# Editing a minibinder against a bacterial sulfatase-modifying factor domain

A proline sits on a strand of the target, presenting a nonpolar ring and a backbone carbonyl that can accept a hydrogen bond. The target is a bacterial sulfatase-modifying factor enzyme domain-containing protein, and its partner is a 64-residue minibinder. However plausible they look, all the structures and binding effects here are computed, not measured.

Target sequence: MATNFDATRLAVQTAFPTNDLLFDDKEMPSIHVFIPKFRLCDVLSTQSTETHPAFIVNGKEIDGFWFGKYQSTCTDTGRAYSLPAEDPTVSHPLDWFVTQTNAKGAGWHEISNAEWAAVALWCHKHGCEPKGNNNYGKDSSETYYEAIPVPGVQDNGKTARVRTGTGPLTWSHNGRMDGIWDMNGNIWEWCIGLRLVKGELQIIPNNNAADNSVSNSASSNAWRAIKASDGSLVAPDGNGTTTGTIKLNRVNNHWEWDTTISDSKDESRSAAFKDTTAAASVGDAAKLILMSLALMPDTALTGDGIDVNYGNDYFWANNAADERCPIRGGRWISGEGAGVFYLDLGNPRSASWTSYGGRSAFVKLPAEA

Starting binder: MSEIEKKTKGMSKKEKKKAYQKYNKEQKLKYREELMKYYKNPDATKLSKEPKDEMADDLLKLFI

The predicted pose of the binder on its target:
């Protein structure tokens, strides 16, 4: 570790105890927020004391993970950094962002859906779902503009993306300076460890995708389908038709997790995340997995300050096409549909748009026994 | 007394808040520009002490 940064690290940690400078194998610093482990009952209505999946890597619990404070800025030499006041990198496919973070060394990775979901559920439970750039440089619910536009980047004469971490405190995941910035809007963020294959839900178990020696490629042997009856994980059949597994159906203009698909369509369609349901074929253990991964609402969870509408966030999906990979958060035109529960499972991993970006994360990998 | 304190003397509370917000944003952009020269070809293992100290100082000022 570079001794020049010891005073800076101490100053950061003294001001913001959950923040730290993390270093890649080139000794370059990035700013990350530590998310300490918690149990399912800490963030969901369940009585389960099981550890949230984001805190389990290769069968072992970790004390927590490091979430990039800022959306990734990637250099010309192929490295993703979490830095304030920067233009977040866009216009690259999922695997490109995975490469930029994996190159930084062991434990480095593109944010996983499990990690995103852990933070989203925490925000929901604590009544502090963040605002963000979802309306041309502002949040659609806010009357002022404090974020710094990226110069020369406009959408039809209006502000498009803004520099990382330059918005008001309401754009921090916990409402404070020590939080994660820009999870609502600005640019979409690719996530690893989750996909649809012809409508079949597949995951890399727990947070195993955070170990960058575990392949996140389309051909990886790590992908599992989820049995609807009991939540057990099984090898997928490769055709999206694995017996008894969870698939994404559409009913009455909303998404429904089921074992069968009665409304299959090769196009990206939207619905409200809050309206996502599970059919009777999906048992309680499978529902708990879905809720823990922010794939359906926990409608039994209520309380003072809890937004039972989940921000009115959008859920986009294509439930007929081959592999579809997730982007989260929304972008500068997503309006009230942006937020920590925004999910789009309509894109192939090869998609590349001027608003698709990434976010780095880090785990201290458990030692082998 | 800082430059912003001098320029805001005599302003209303609302006007002073707005002026400080603008000043703080301008300072962030200054420190960002200094920091990012090191991230064009990012390899701190090849930097001597003085460039590392400058990078650390810029990063701290951007963060706070």
């Amino acid at each position: 570790m570079a001794t020049n940064f010891d005073a800076t690290r101490l100053a950061v940690q003294t001001a913001f105890p959950t923040n730290d400078l993390l270093f890649d194998d080139k000794e370059m610093p990035s700013i990350h927020v530590f998310i300490p482990k918690f149990r399912l009952c800490d963030v969901l209505s369940t009585q389960s004391t099981e550890t949230h999946p984001a805190f389990i890597v290769n069968g072992k619990e970790i004390d927590g993970f490091w979430f990039g404070k800022y959306q990734s800025t990637c250099t010309d030499t192929g490295r993703a950094y979490s830095l304030p006041a920067e233009d977040p990198t866009v216009s690259h496919p999922l695997d490109w962002f995975v490469t930029q973070t994996n190159a930084k060394g062991a434990g480095w990775h593109e944010i996983s859906n499990a990690e995103w979901a852990a933070v989203a559920l925490w925000c929901h439970k604590h009544g502090c779902e963040p605002k963000g750039n979802n309306n041309y440089g502002k949040d659609s619910s806010e009357t002022y503009y404090e974020a710094i536009p990226v110069p020369g980047v406009q959408d039809n004469g209006k502000t498009a993306r803004v520099r990382t971490g330059t918005g008001p405190l309401t754009w921090s995941h916990n409402g404070r300076m020590d939080g994660i910035w820009d999870m609502n809007g600005n640019i979409w963020e690719w996530c690893i460890g989750l996909r649809l294959v012809k409508g079949e839900l597949q995951i890399i178990p727990n947070n195993n995708a955070a170990d960058n020696s575990v392949s996140n490629s389309a051909s990886s042997n790590a992908w599992r389908a989820i049995k609807a009856s009991d939540g057990s994980l099984v090898a997928p059949d490769g055709n999206g038709t694995t017996t008894g597994t969870i698939k994404l159906n559409r009913v009455n203009n909303h998404w429904e997790w089921d074992t069968t698909i009665s409304d299959s369509k090769d196009e990206s369609r939207s619905a409200a995340f809050k309206d996502t349901t599970a059919a009777a074929s999906v048992g309680d253990a499978a529902k708990l997995i879905l809720m823990s991964l922010a794939l359906m609402p926990d409608t039994a969870l209520t309380g003072d300050g809890i937004d039972v509408n989940y921000g009115n966030d959008y859920f986009w999906a294509n439930n007929a096409a081959d592999e579809r990979c997730p982007i989260r958060g929304g972008r500068w035109i997503s309006g009230e549909g942006a937020g920590v529960f925004y999910l789009d499972l309509g894109n192939p991993r090869s998609a590349s748009w001027t608003s698709y970006g990434g976010r780095s994360a880090f785990v201290k990998l458990p030692a082998e026994a | 007394m800082s430059e912003i304190e001098k320029k805001t003397k005599g302003m209303s509370k609302k006007e002073k808040k707005k002026a400080y917000q603008k000043y703080n944003k301008e300072q962030k952009l200054k420190y960002r520009e200094e920091l990012m020269k090191y991230y064009k070809n990012p390899d701190a293992t090849k930097l001597s002490k003085e460039p590392k100290d400058e990078m650390a100082d810029d990063l701290l000022k951007l963060f706070i």

That proline is target Pro29. The binder faces the site with helix 2, helix 3 and the loop between them. Each round edits the best design so far, called the reference, which at first is the starting binder.

## Round 1: p.Tyr39Ala + p.Lys49Met + p.Lys52Ile

What happens when Tyr39 on binder helix 2 shrinks to alanine and two helix 3 lysines turn nonpolar?

Prediction: The variant comes out far behind, and the reference stays.

In the reference, binder Tyr39 rests against target Met28, Tyr81 and Leu83 and hydrogen-bonds to the Pro29 backbone. Binder Lys52 meets target Asn4, which Lys49 only grazes. The variant has no reliable placement. Losing the ring and hydroxyl is a plausible cause, but these edits cannot be separated.

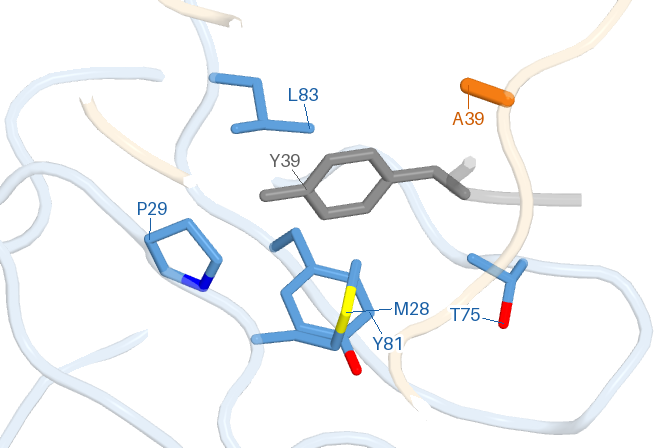
The edit p.Tyr39Ala, with the old side chain gray, the new one orange, and target residues including Met28, Pro29, Tyr81 and Leu83 blue. Each close-up shows one of several predicted models, with close polar atoms joined by dashes; the text counts only contacts that most of the models share.

## Round 2: p.Tyr38Asn + p.Tyr39Gln + p.Asn41Tyr

Suppose two helix 2 tyrosines become amides while nearby Asn41 becomes tyrosine: what follows?

Prediction: Predicted affinity is much lower.

Binder Tyr38 and Asn41 only brush target Met28 and Thr77, respectively, so Tyr39 has the most to lose. Glutamine can donate a hydrogen bond but lacks an aromatic face. That may contribute, although the variant's position is too uncertain to show it.

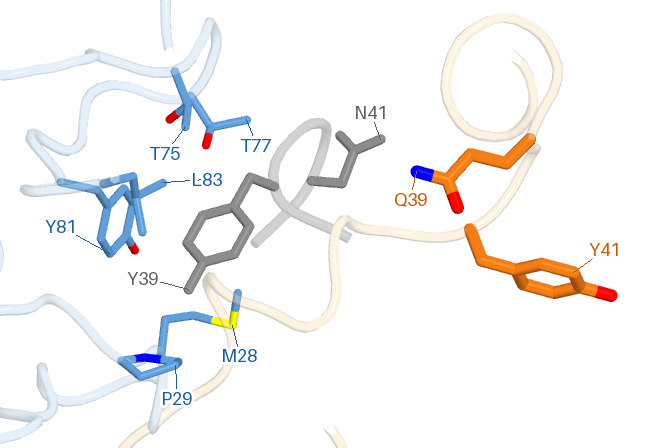
The edits p.Tyr39Gln + p.Asn41Tyr, with target Met28, Pro29, Thr77 and Tyr81.

## Round 3: p.Ala56Leu

How does leucine fare in place of Ala56 on binder helix 3?

Prediction: The variant is far inferior by the score.

The alanine touches Phe5 on a target helix. Leucine is ordinarily a reasonable partner for phenylalanine, yet no dependable complex emerges, and the contacts do not explain why.

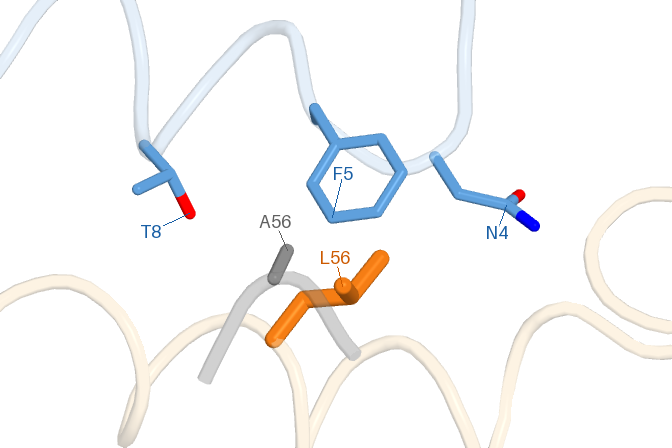
The edit p.Ala56Leu beside target Asn4, Phe5 and Thr8.

## Round 4: p.Asn41Leu + p.Ala56His + p.Leu62Val

What about histidine at binder position 56, with leucine at 41 and valine at 62?

Prediction: Predicted affinity decreases sharply.

Histidine puts a polar ring where alanine meets target Phe5. Binder Asn41 and Leu62 have only glancing contacts, the first with target Thr77 and the second with Pro84 and Ala85. With no trustworthy arrangement to inspect, no single edit can take the blame.

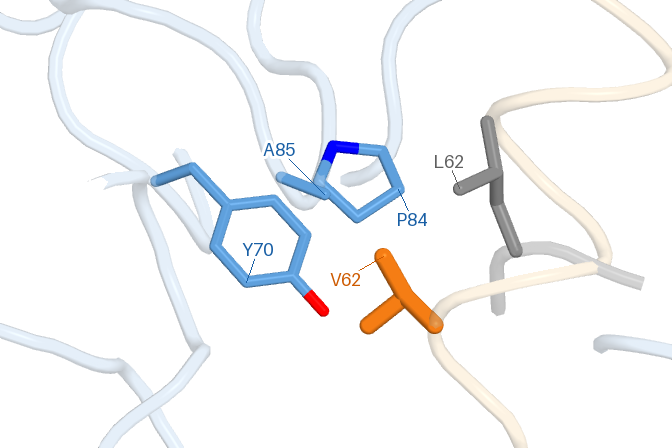
The edit p.Leu62Val near target Tyr70, Pro84 and Ala85.

## Round 5: p.Gln21Lys + p.Ala44Asp + p.Leu60Val

Where do a lysine on helix 2, an aspartate in the loop and a valine on helix 3 leave the binder?

Prediction: It comes out behind the reference.

Binder Lys21 forms a salt bridge with target Glu146, where glutamine has no steady partner. Val60 keeps leucine's contact with target Ala11 and adds Thr8. However, binder Ala44 shares a backbone hydrogen bond with target Lys26 and lies against Glu27, and Asp44 does neither. Repulsion from Glu27 may unseat the loop and outweigh the gains.

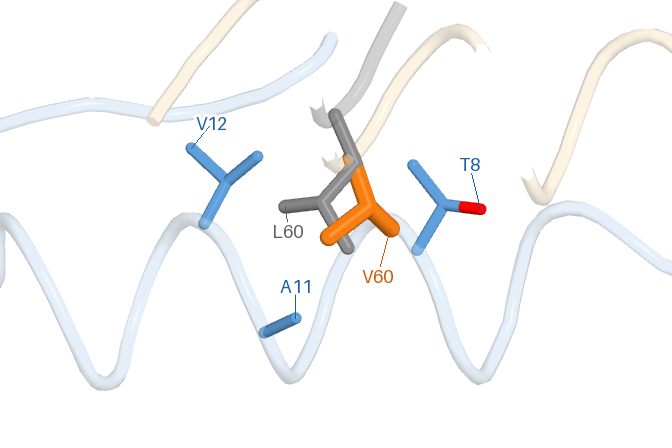
The edit p.Leu60Val with target Thr8, Ala11 and Val12.

## Round 6: p.Ala44Val + p.Leu60Thr + p.Phe63Tyr

What if the loop alanine becomes valine and hydroxyl groups arrive at helix 3 positions 60 and 63?

Prediction: Predicted affinity is far lower.

Binder Leu60 touches target Ala11, and Phe63 lies among Val12, Phe16, Asn19, Ile31 and Lys69. Hydroxyls may be costly on this largely nonpolar surface, and branched Val44 might disturb the backbone bond to target Lys26. Both are inferences, since the variant's placement is unresolved.

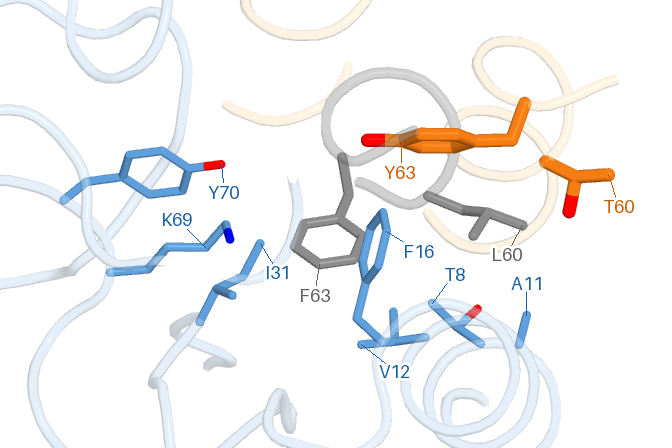
The edits p.Leu60Thr + p.Phe63Tyr, with target Ala11, Val12, Phe16 and Ile31.

## Round 7: p.Tyr39Val

What does valine do at binder position 39?

Prediction: This single edit puts the design far behind.

No convincing complex remains. Valine is nonpolar, but it is probably too short to span target Met28, Tyr81 and Leu83, and its side chain cannot hydrogen-bond to Pro29. Here the loss belongs to position 39 alone.

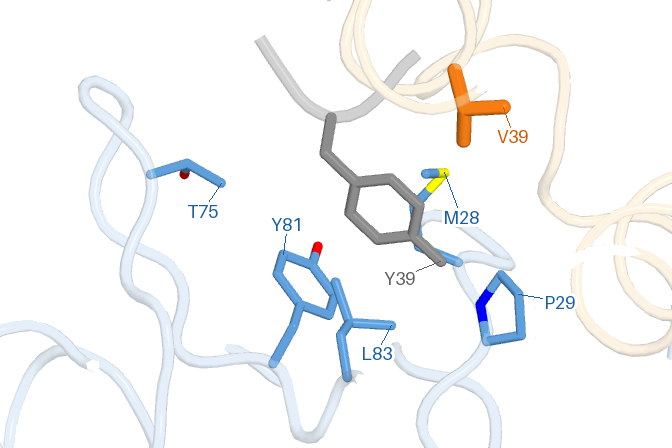
The edit p.Tyr39Val with target Met28, Pro29, Tyr81 and Leu83.

## Round 8: p.Lys52Leu

And if Lys52 on binder helix 3 becomes leucine?

Prediction: Predicted affinity decreases greatly.

The lysine's modest contact with target Asn4 hardly explains why the variant has no settled position. Its positive charge may matter, since target Glu27 is nearby.

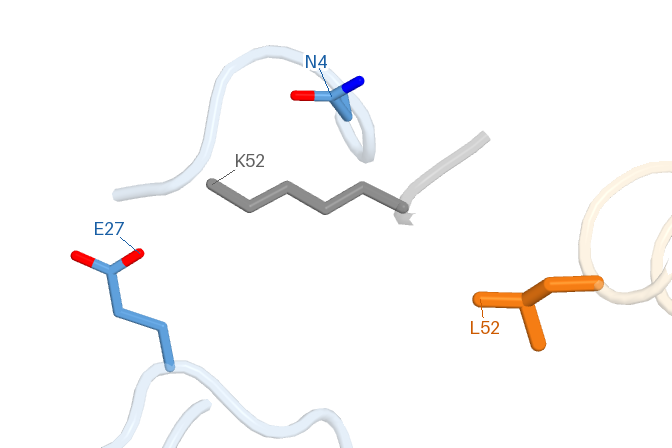
The edit p.Lys52Leu near target Asn4 and Glu27.

## Round 9: p.Tyr39Thr + p.Asp43Leu + p.Phe63Val

How does the binder respond when two aromatics become small branched residues and a loop aspartate becomes leucine?

Prediction: By the score, it is greatly inferior.

The edits remove the rings facing target Met28 and Phe16, along with the negative charge beside target Lys26. The new contacts cannot be read reliably. Given round 7, losing binder Tyr39 could be enough, so we learn little about the other positions.

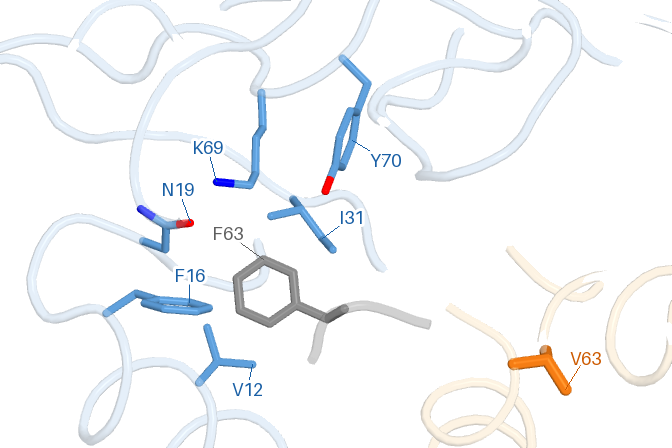
The edit p.Phe63Val with target Val12, Phe16, Ile31 and Lys69.

## Round 10: p.Met36His + p.Tyr39Met + p.Leu62Met

What comes of histidine at binder position 36 and methionines at 39 and 62?

Prediction: The variant comes out far behind.

On helix 2, binder Met36 leans on target Leu83 and Glu86, while Leu62 is peripheral. Methionine at 39 has length but neither ring nor hydroxyl, which may be part of why no clear binding mode appears.

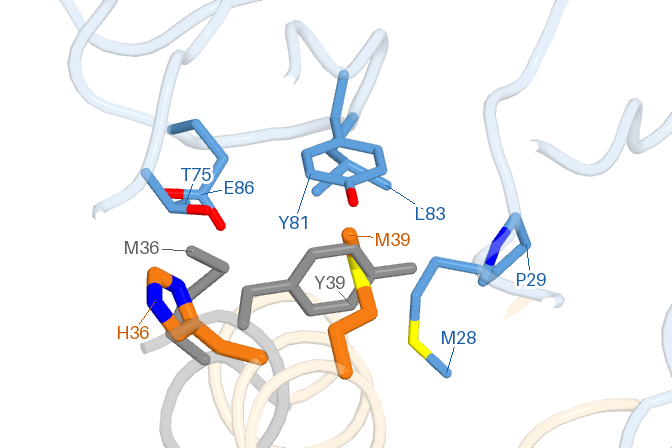
The edits p.Met36His + p.Tyr39Met, with target Met28, Tyr81, Leu83 and Glu86.

## Round 11: p.Arg32Pro

What is the effect of proline in place of binder Arg32?

Prediction: Predicted affinity is much lower, and the starting binder remains the reference.

The arginine forms a salt bridge with target Glu86 and lies along Ala85 and the like-charged Arg163. Proline removes the charge and lacks the backbone NH that helix 2 would normally use. Either change could explain the lack of a well-defined complex.

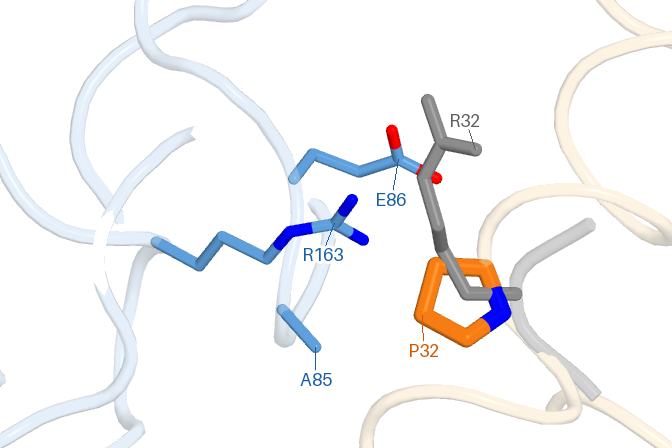
The edit p.Arg32Pro with target Ala85, Glu86 and Arg163.

## Round 12: p.Lys18Trp

What happens when Lys18, early in binder helix 2, becomes tryptophan?

Prediction: Predicted affinity increases, and this variant becomes the reference.

The lysine has no lasting contact. Trp18 lies against target loop residues Tyr145, Gly167 and Pro168 and hydrogen-bonds to the Glu146 backbone. An indole probably suits this patch because it joins a broad face to an NH donor.

Neighbors adjust too. Binder Glu15 reaches target Tyr144, and binder Lys22 engages target Glu146 and Ile148 as binder Lys25 lets go of them.

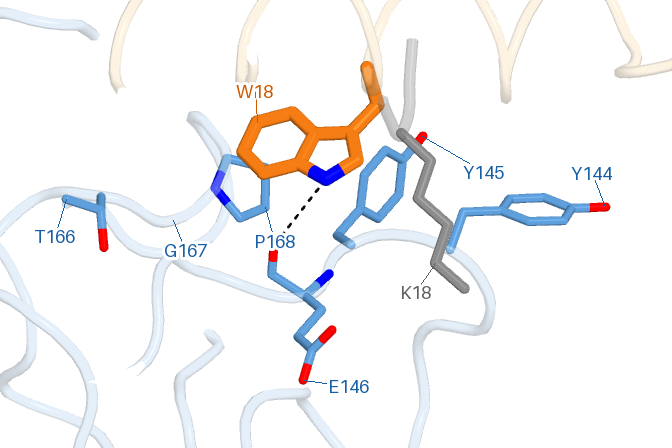
The edit p.Lys18Trp with target Tyr145, Glu146, Gly167 and Pro168.

## Round 13: p.Met36Arg + p.Pro42Asp + p.Ala56Asn

With Trp18 carried forward, how do polar replacements on helix 2, in the loop and on helix 3 fare?

Prediction: They come out far behind and are dropped.

Binder Arg36 turns methionine's contact with target Glu86 into a salt bridge. Where binder Pro42 touches target Met28 and Thr77, Asp42 hydrogen-bonds to Thr75, Thr77 and Tyr81. But the binder shifts: Asn56 loses alanine's contact with target Phe5, Trp18 leaves target Gly167, and the Lys22 salt bridge breaks. The new polar bonds apparently do not repay these losses.

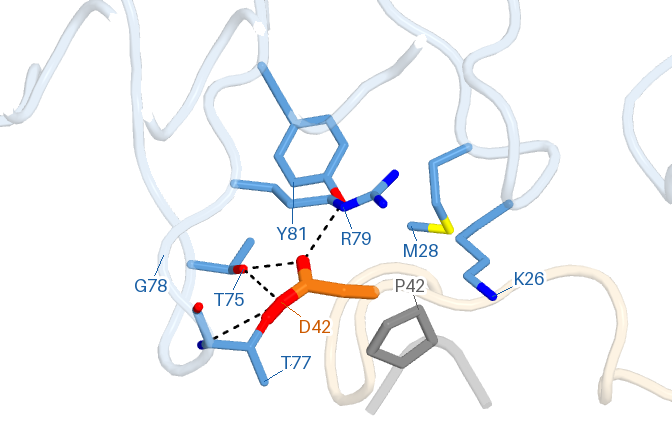
The edit p.Pro42Asp with target Thr75, Thr77, Arg79 and Tyr81.

## Round 14: p.Pro42Gly + p.Ala56Leu + p.Phe63Ala

What if binder positions 42 and 63 shrink while 56 grows to leucine?

Prediction: The variant is superior by the score, and all three edits join the reference.

Binder Leu56 keeps alanine's contact with target Phe5 and extends to Thr8, Phe23 and Pro29, a mostly nonpolar cluster. Gly42 only skims target Met28 and Thr77, Ala63 only skims Phe16 and Ile31, and binder Met55 leaves Phe5.

Recall that p.Ala56Leu alone comes out far behind in round 3. Perhaps a looser loop or a smaller residue 63 lets helix 3 seat the leucine, or perhaps Trp18 steadies the complex. No variant separates these possibilities.

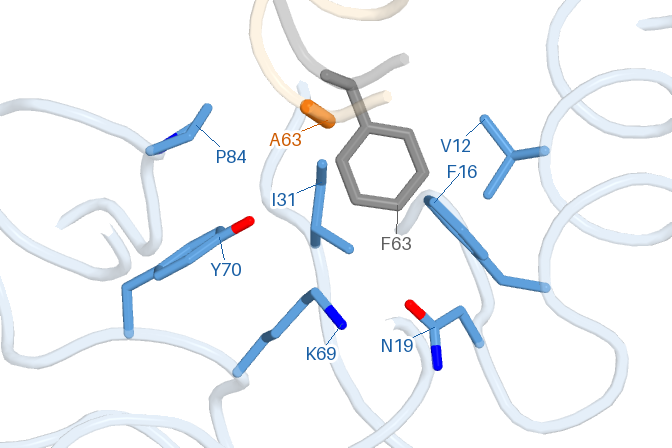
The edit p.Phe63Ala with target Val12, Phe16, Ile31 and Tyr70.

## Round 15: p.Tyr39Lys

In this new background, how does lysine fare at binder position 39?

Prediction: Predicted affinity decreases steeply, so the reference holds.

Here Tyr39 nestles among target Met28, Pro29, Tyr81 and Leu83, hydrogen-bonding to the Pro29 backbone and, through its own backbone, to Thr75. Lysine would bring a flexible, charged chain into a place that seems to favor a ring, and the variant cannot be placed with confidence.

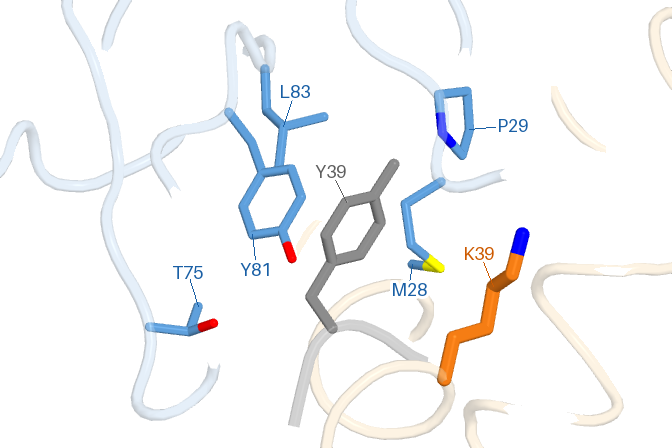
The edit p.Tyr39Lys with target Met28, Pro29, Tyr81 and Leu83.

## Round 16: p.Trp18Lys

What follows if binder position 18 returns to lysine?

Prediction: Predicted affinity is lower, and Trp18 stays.

Lys18 keeps none of tryptophan's contacts with target Tyr145, Glu146, Gly167 and Pro168. Binder Glu15 also leaves target Tyr144, and binder Lys22 and Glu26 give up target Ile148, though Lys25 picks it up. The indole seems to hold this stretch of helix against the target loops.

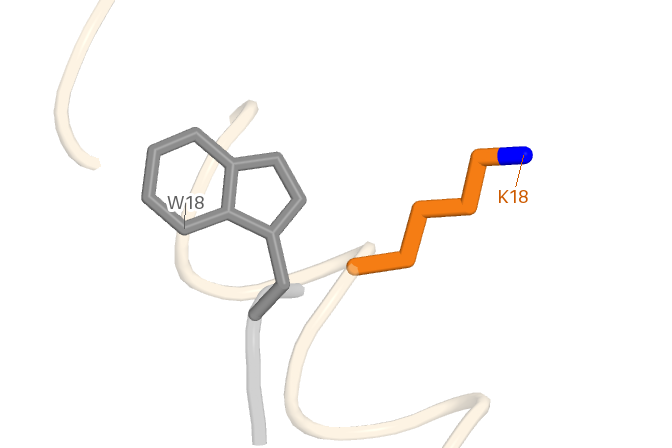
The edit p.Trp18Lys, shown without target residues.

## Round 17: p.Trp18Lys + p.Tyr39Lys + p.Leu62Tyr

How do lysines at binder positions 18 and 39 combine with tyrosine at 62?

Prediction: The combination is far inferior by the score, leaving the reference unchanged.

Each lysine edit already lowers predicted affinity alone, one removing the ring beside target Pro168 and the other the ring beside Pro29. Binder Leu62 rests on target Pro84 and Ala85 in the reference, but without a credible complex, tyrosine's effect there is unknown.

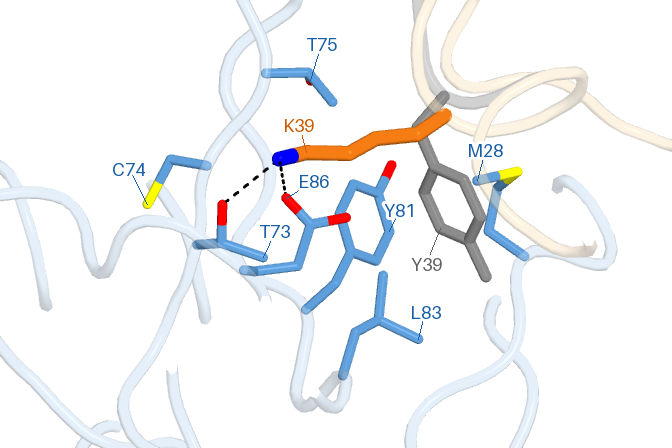
The edit p.Tyr39Lys with target Met28, Thr75, Tyr81, Leu83 and Glu86.

## The resulting design: p.Lys18Trp + p.Pro42Gly + p.Ala56Leu + p.Phe63Ala

The round 14 design is the best overall. It comes out far ahead of the start in the prediction, with a confidently modelled interface.

Final binder: MSEIEKKTKGMSKKEKKWAYQKYNKEQKLKYREELMKYYKNGDATKLSKEPKDEMLDDLLKLAI

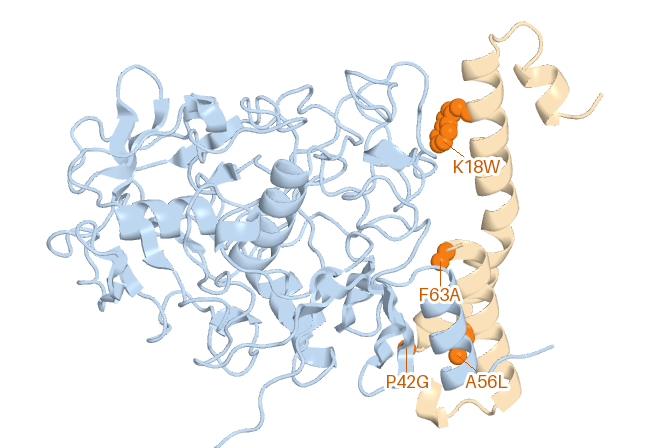
The whole final complex, with the target pale blue, the binder pale orange and the side chains that differ from the start as orange spheres.

So what does this target want from a binder? The predictions favor two aromatic anchors on helix 2, each able to hydrogen-bond to the target backbone: Tyr39 beside target Met28, Pro29, Tyr81 and Leu83, and Trp18 against the loops bearing Tyr145 and Pro168. Single edits support both.

They also favor keeping binder Arg32 and Lys52, which in the final model form salt bridges with target Glu86 and Glu27, respectively. More tentatively, they favor a small Ala44, whose backbone pairs with target Lys26. Helix 3 supplies a nonpolar face through Met55, Leu56, Leu59, Leu60 and Leu62, although Leu56 comes out ahead only in the company of Trp18, Gly42 and Ala63.

The predictions argue against replacing either anchor, putting proline at binder position 32 or leucine at 52, and giving up established contacts for extra polar bonds.